# Shaping a minibinder for a DUF4263 protein

The target is a DUF4263 domain-containing protein from Vibrionaceae, and the sequence shown may be just one domain of it.

Target sequence: MVTFTEKELDAVLNNAVETNPDFLRWFVHQTKFRSGGYKYLWSRSDHPWGIIDFERLDPATNGTVTERRQSETDILVVLEGQDGGRVALHIENKLSDGHFTEYQAEMYSQRAKQWMNKEKFKNYTDFQTILIAPQFFYNNNIEKARLFDCYISHEDIGKYLAKFALERT

Starting binder, 71 residues: QNLEGLNPNQRFVKLAKSLFAKVAASGGGEAERYKDELRELVADFKANRNPEDSFIDDESFDDILELIDEQ

Modelled complex:
Amino acid sequence: MVTFTEKELDAVLNNAVETNPDFLRWFVHQTKFRSGGYKYLWSRSDHPWGIIDFERLDPATNGTVTERRQSETDILVVLEGQDGGRVALHIENKLSDGHFTEYQAEMYSQRAKQWMNKEKFKNYTDFQTILIAPQFFYNNNIEKARLFDCYISHEDIGKYLAKFALERT
Amino acid sequence: QNLEGLNPNQRFVKLAKSLFAKVAASGGGEAERYKDELRELVADFKANRNPEDSFIDDESFDDILELIDEQ
């Protein structure tokens, strides 16, 4: 009956991307950045938050509506490649008993795009959005989970970071 | 609200989220009072934050104030 909170697991992952190059290499290998020689530059797991311009389809007009919304990522990692280019990973961490709030999944890529070229986020110019979650969560939330660029299971992360293998509902 | 163990940015965000929720759940004069509380929270945080440690910068304050006005 050992369980860890989302916040504890976020901190474990955030520490590992900085301090464990083998884990970082494996983690980045799951993304489109696998070949760029990316190394750790900066990260935080205190839920970076801001206001974004969110676009969605309005079925009443068959057009787009733009509205301002609060948006946050659980973990934000910025990497620097051999060419000096910077990329970001916007990571959502879900536990087995979690759920997506309204437009949470939809906002990930739009936020990641809008935070490009900002000094406070280290001037990254490309990104991927990542869901990390138990396979159980993914299987029960496929439509929203597929909106992320990548899915990496807690079970696979747990092969490197044992606390991710111990999460139970 | 449980604010234990939160850094100043997290504390601001938690309080701001709570007030935005109260604005959304309220009407008329009550909603306007919560909007004023939000504006005071923003002004206080802006005056007292450590700019080197915050993901909330001057652009962020403008965005937040615009969102308040839209409610």
């Amino acid at each position: 009956m050992v369980t860890f909170t989302e916040k504890e697991l976020d901190a474990v992952l955030n520490n590992a991307v900085e301090t464990n190059p083998d884990f970082l290499r494996w983690f980045v290998h799951q993304t489109k950045f696998r070949s760029g020689g990316y190394k750790y530059l900066w990260s935080r797991s205190d839920h970076p938050w801001g206001i974004i311009d969110f676009e969605r389809l309005d079925p009443a007009t068959n057009g787009t509506v733009t509205e301002r919304r609060q948006s946050e990522t659980d973990i934000l990692v910025v990497l620097e490649g051999q060419d000096g280019g910077r990329v970001a990973l916007h990571i959502e961490n879900k536990l087995s008993d979690g759920h997506f709030t309204e437009y949470q999944a939809e906002m990930y890529s739009q936020r990641a795009k809008q935070w490009m070229n900002k000094e406070k986020f280290k001037n990254y110019t490309d990104f991927q959005t990542i869901l990390i979650a138990p396979q159980f969560f993914y299987n029960n939330n496929i439509e929203k989970a597929r909106l992320f660029d990548c899915y990496i299971s807690h079970e696979d992360i747990g092969k490197y970071l044992a606390k991710f293998a111990l999460e139970r509902t | 609200q449980n604010l234990e163990g939160l850094n100043p940015n997290q504390r601001f965000v938690k309080l701001a989220k709570s007030l935005f929720a109260k604005v959304a759940a309220s009407g008329g004069g009550e909603a306007e009072r919560y909007k004023d509380e939000l504006r005071e929270l923003v002004a206080d945080f802006k005056a007292n934050r450590n700019p080197e440690d915050s993901f909330i910068d001057d652009e962020s304050f403008d965005d937040i104030l615009e969102l308040i006005d839209e409610q």

The target's site combines strand residues R44, W49, I51, R68, R69, Q70 and E72 with loop residues D46, H47, P48, K118, K120 and F121, and helical K7. All structures here are computed, and every binding outcome is a prediction drawn from them, not a measurement. Each trial mutates the parent, meaning the best binder so far, and is compared with it.

## The surface around target W49

Trial 1 combines L6Q, in the loop before helix 1, with I64T in helix 3, and predicted binding is reduced. Position 6 only grazes target K7 either way. Binder I64 rests against target W49 and I51, whereas the smaller, more polar threonine reaches only W49. Thinner hydrophobic cover may explain the decline, although contacts also shift elsewhere.

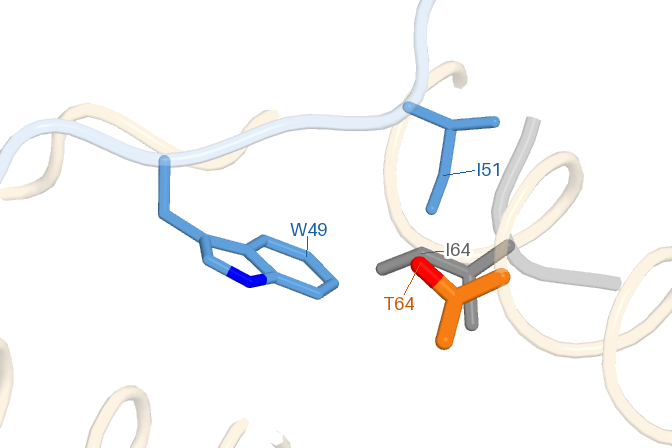
I64T beside target W49 and I51, with the old side chain in gray, the new one in orange and target residues in blue. Throughout, dashed lines are the polar contacts of just the one model drawn; some don't hold up in repeat predictions, and the text doesn't count them.

Trial 2 places V13L and K17V in helix 1. Predicted affinity falls sharply, and the variant has no reliable docked position. In the parent, binder V13 touches target W49, and binder K17 forms a salt bridge with target E72. Valine cannot supply that charge, and leucine may crowd the tryptophan.

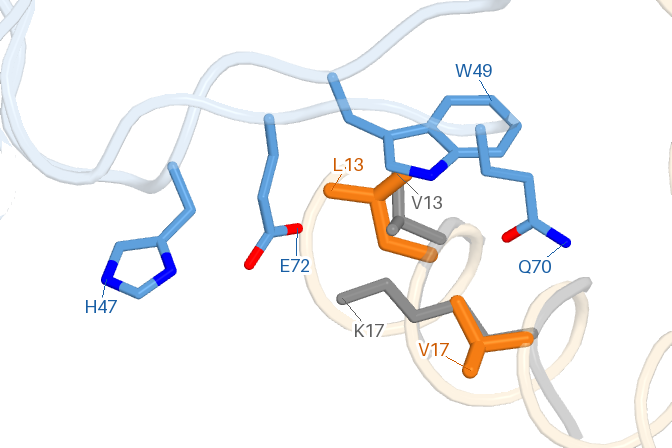
V13L and K17V laid onto the parent's pose, near target H47, W49, Q70 and E72.

Trial 3, with F55Q in the loop before helix 3 and E66W within that helix, comes out far behind in the prediction. Binder F55 nestles among target R44, H47, P48, W49 and F121, while binder E66 pairs with target R68. Removing both the ring and the charge leaves no convincing complex, and either loss could contribute.

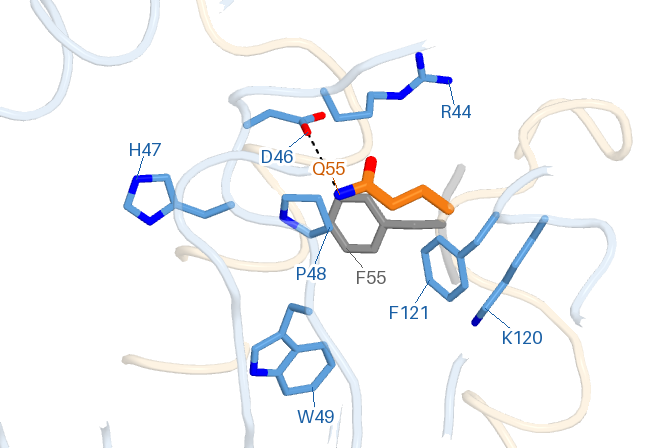
F55Q among target R44, D46, H47, P48, W49, K120 and F121.

## Helix 1 and the binder's loops

In trial 4, Q10E in helix 1 and the loop mutation I56L improve predicted binding. Glutamate keeps glutamine's contact with target D46 and adds a salt bridge to target K7. Leucine reaches target W49, where isoleucine had no steady partner. Charge pairing and added nonpolar contact are both plausible gains, and this variant becomes the parent.

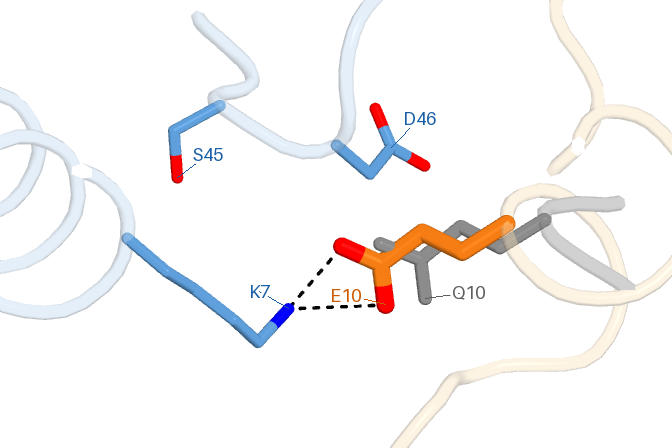
Q10E with target K7, S45 and D46.

Trial 5 pairs N7Q, just before helix 1, with F20Q within it, and is predicted to bind much worse. The longer amide at position 7 still touches target D46 but loses its hydrogen bond. Binder F20 lies against target W49 and Q70, and glutamine offers only a hydrogen bond to Q70. That bond may be a poor exchange for a broad aromatic surface.

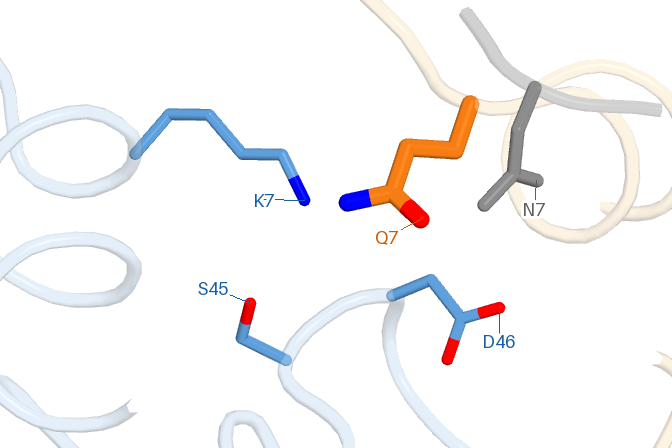
N7Q with target K7, S45 and D46.

Trial 6 introduces N7D and E10D, which together are predicted to be highly damaging. Binder D7 puts a negative charge beside target D46, probably turning a hydrogen bond into repulsion. The shortened acid at position 10 keeps its salt bridge to target K7 but no longer lies against D46.

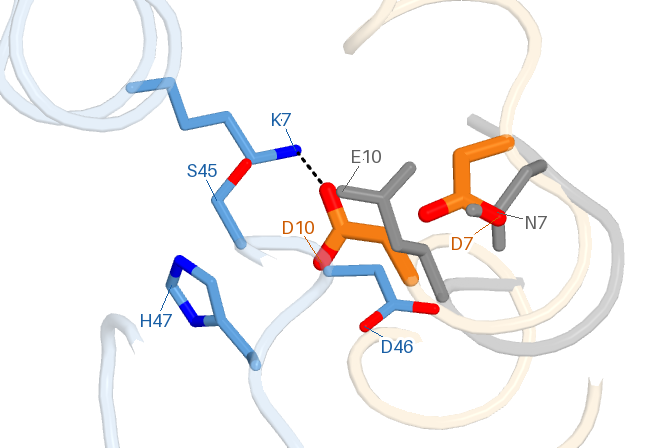
N7D and E10D near target K7, S45, D46 and H47.

With L6K and V13M, trial 7 sees predicted affinity fall steeply. Lysine loses the faint contact with target K7, while methionine touches target H47 as well as W49. Meanwhile, binder F55 slips away from target D46 and F121, suggesting that the longer side chain at position 13 may disturb the neighbouring fit.

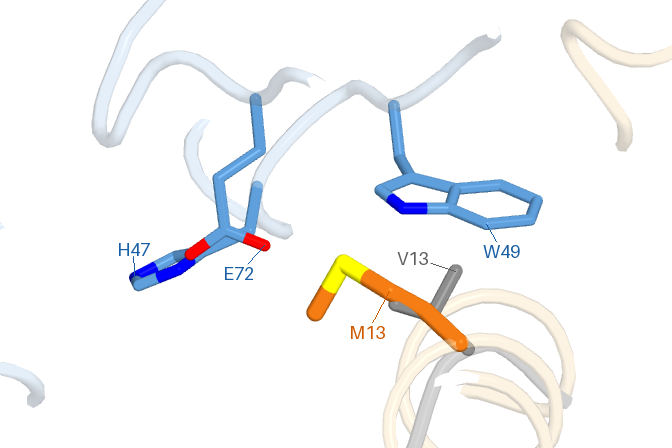
V13M beside target H47, W49 and E72.

Trial 8 tries V13Y with the loop mutation D57E. Predicted binding is greatly reduced, and no dependable arrangement emerges. Tyrosine is much bulkier than the valine that meets target W49. Glutamate preserves the charge of binder D57 but may misplace its salt bridge to target K120.

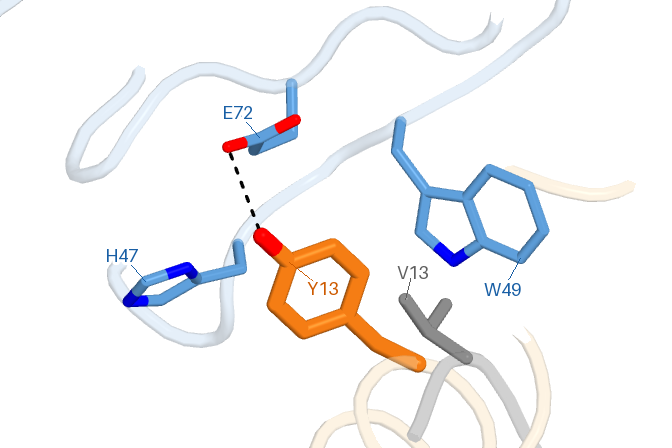
V13Y beside target H47, W49 and E72.

## Helix 3 and its neighbours

Trial 9 makes S60W and L67Q, both in helix 3, and the prediction puts it far behind. Binder S60 hydrogen-bonds to target K120, and binder L67 leans on target I51 and R68. One mutation replaces a small hydroxyl with a large ring, and the other makes a nonpolar contact polar. Without a trustworthy model of the complex, their effects remain unclear.

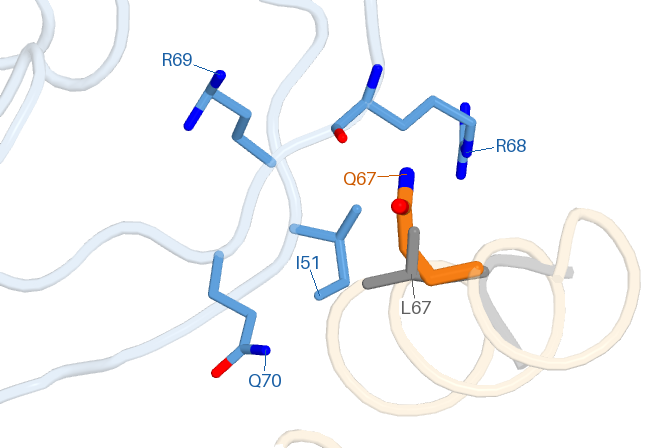
L67Q laid onto the parent's pose, near target I51, R68, R69 and Q70.

Trial 10, carrying E10Q and L56Q, is also predicted to bind far worse and cannot be placed reliably. It removes the charge facing target K7 and puts a polar amide where leucine met target W49. The starting binder docks with Q10, which casts suspicion on L56Q without isolating it.

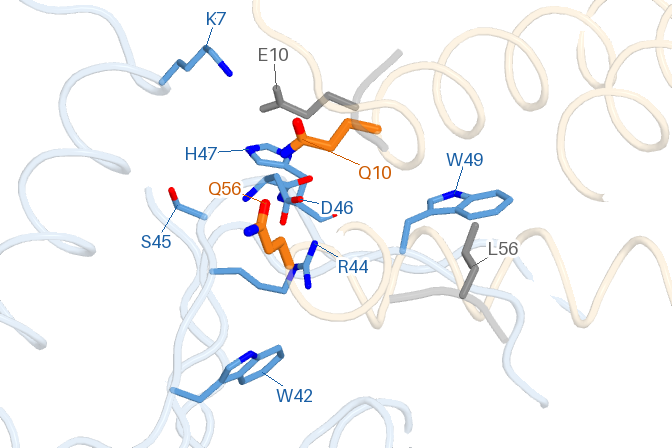
E10Q and L56Q laid onto the parent's pose, near target K7, R44, D46 and W49.

Trial 11 combines E40R in helix 2 with E70I in helix 3, a pair predicted to be advantageous. Position 40 has no steady target contact before or after. Isoleucine gives up glutamate's salt bridge to target R68, and binder E66 and L67 also disengage from that arginine, while binder F55 gains contact with target H47. These contacts do not readily explain the gain. Both mutations are carried forward.

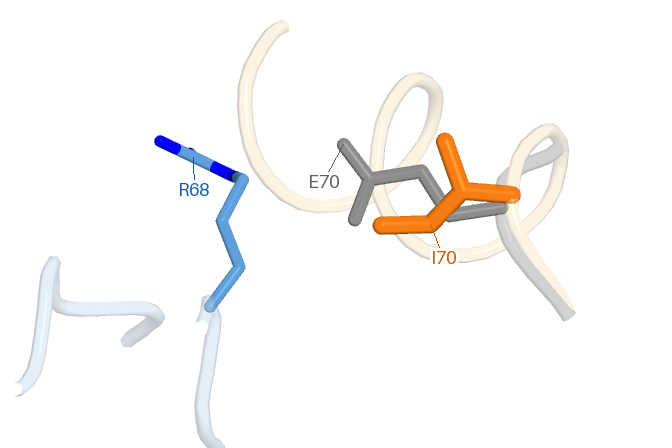
E70I beside target R68.

Trial 12 makes the conservative helix 3 mutations I64L and L67V, and predicted affinity falls markedly. Binder L64 still meets target W49 and I51, and binder V67 keeps target I51 while adding R68. Farther away, binder N7 loses its hydrogen bond to target D46, and binder F55 loses target H47. The altered branching may shift the whole binder, but the local contacts give no clear reason.

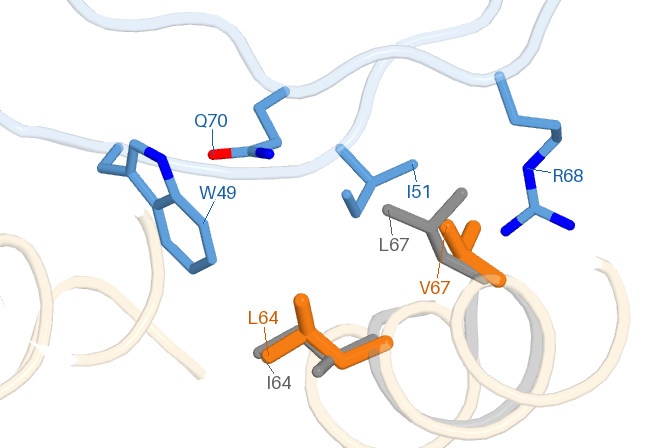
I64L and L67V with target W49, I51, R68 and Q70.

## The aromatic contacts and the edge at target R68

For trial 13, F20K and F55H, predicted binding is severely reduced and the docking is uncertain. Lysine replaces the ring lying against target Q70. Histidine keeps a ring at position 55, but a smaller, more polar one that may suit the surface around target P48, W49 and F121 less well.

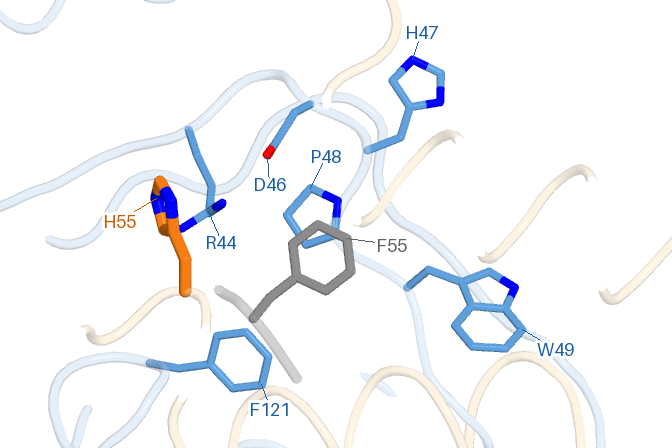
F55H laid onto the parent's pose, among target R44, D46, H47, P48, W49 and F121.

Trial 14 joins L38A in helix 2 to L67Y and comes out ahead in the prediction. Neither leucine nor alanine at position 38 has a steady target partner. Binder L67 touches only target I51, whereas tyrosine spans I51, R68 and Q70 and hydrogen-bonds to Q70. Binder E66 also regains its salt bridge to target R68, though binder L56 leaves target W49. A ring bearing a polar tip plausibly suits this mixed surface, although L38A may contribute. This variant is the new parent.

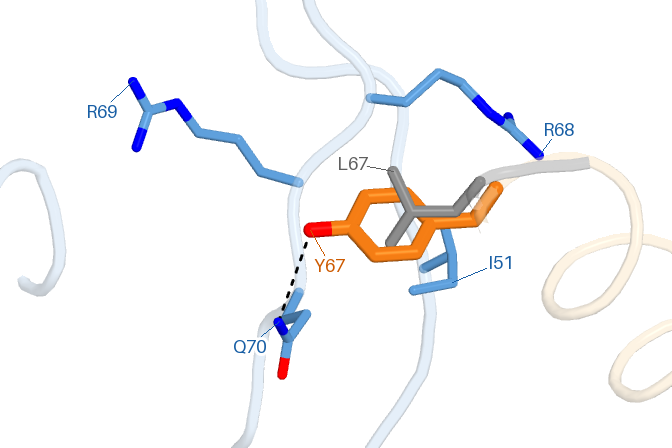
L67Y with target I51, R68, R69 and Q70.

Trial 15 applies F55Q together with D63V in helix 3, and is predicted to bind worse. Glutamine retains target R44 and P48 and hydrogen-bonds to the backbone of W49, but loses the ring's packing with D46, W49 and F121. Valine exchanges a salt bridge to target R68 for contact with target I51. The decline is milder than in trial 3, so the cost of F55Q may depend on the rest of the sequence.

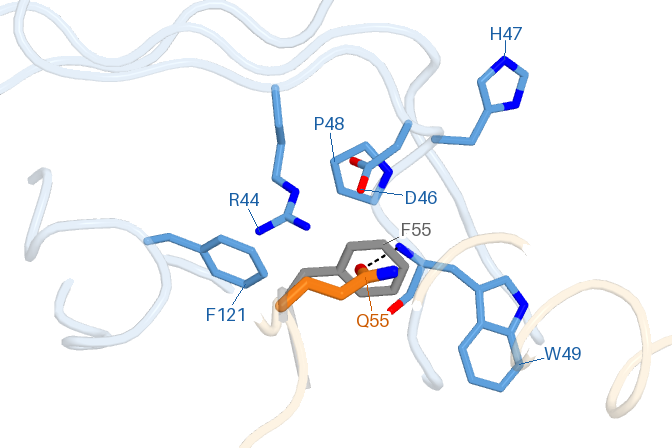
F55Q among target R44, D46, H47, P48, W49 and F121.

Trial 16 brings the loop mutation N50D and I70E, leaving predicted binding essentially unchanged. Position 50 stays clear of the target. Binder I70, which in this parent rests on target R68, gives way to a glutamate that merely brushes it, while binder D53 gains a salt bridge to target R44. Position 70 thus appears permissive, and the parent is retained.

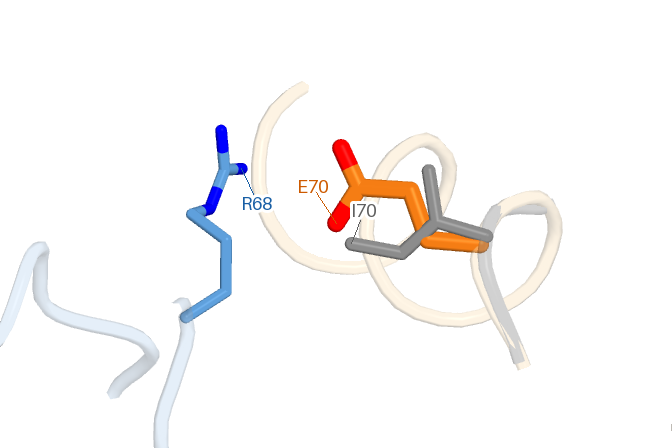
I70E beside target R68.

## What the target asks of a binder

The best design is that of trial 14, carrying Q10E, L38A, E40R, I56L, L67Y and E70I. It is predicted to bind far better than the starting binder, and its interface is modelled with confidence.

Final binder: QNLEGLNPNERFVKLAKSLFAKVAASGGGEAERYKDEARRLVADFKANRNPEDSFLDDESFDDILEYIDIQ

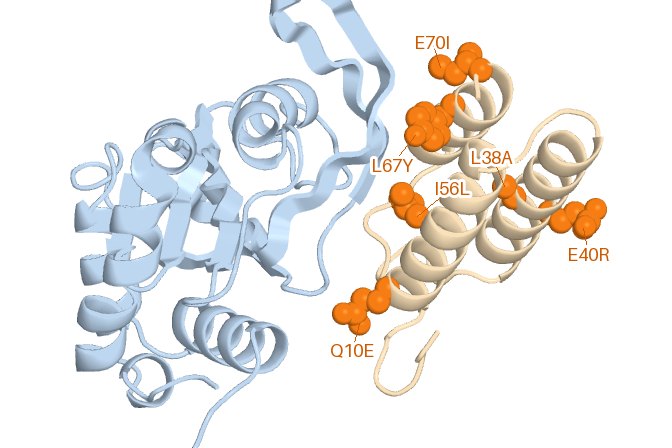
The final complex, with the target in pale blue, the binder in pale orange and side chains that differ from the start as orange spheres.

Because the mutations come in pairs, individual preferences remain inferences. The predictions favor a hydrophobic centre around target W49, formed by a compact V13, a β-branched I64 and the aromatic F20 and F55 of the binder. At position 67, they favor tyrosine, which bridges target I51 and the polar R68 and Q70.

Around that centre, they favor complementary polar groups. Binder N7 and N9 hydrogen-bond to target D46, and binder S60 to target K120. Binder E10 pairs with target K7, K17 with target E72, D57 with target K120, E59 with target K118, and D63 and E66 with target R68.

The predictions argue against larger side chains at binder position 13, polar replacements at positions 20, 55, 56 and 64, and an acid at position 7 facing target D46. Even swaps between similar hydrophobic residues in helix 3 call for caution.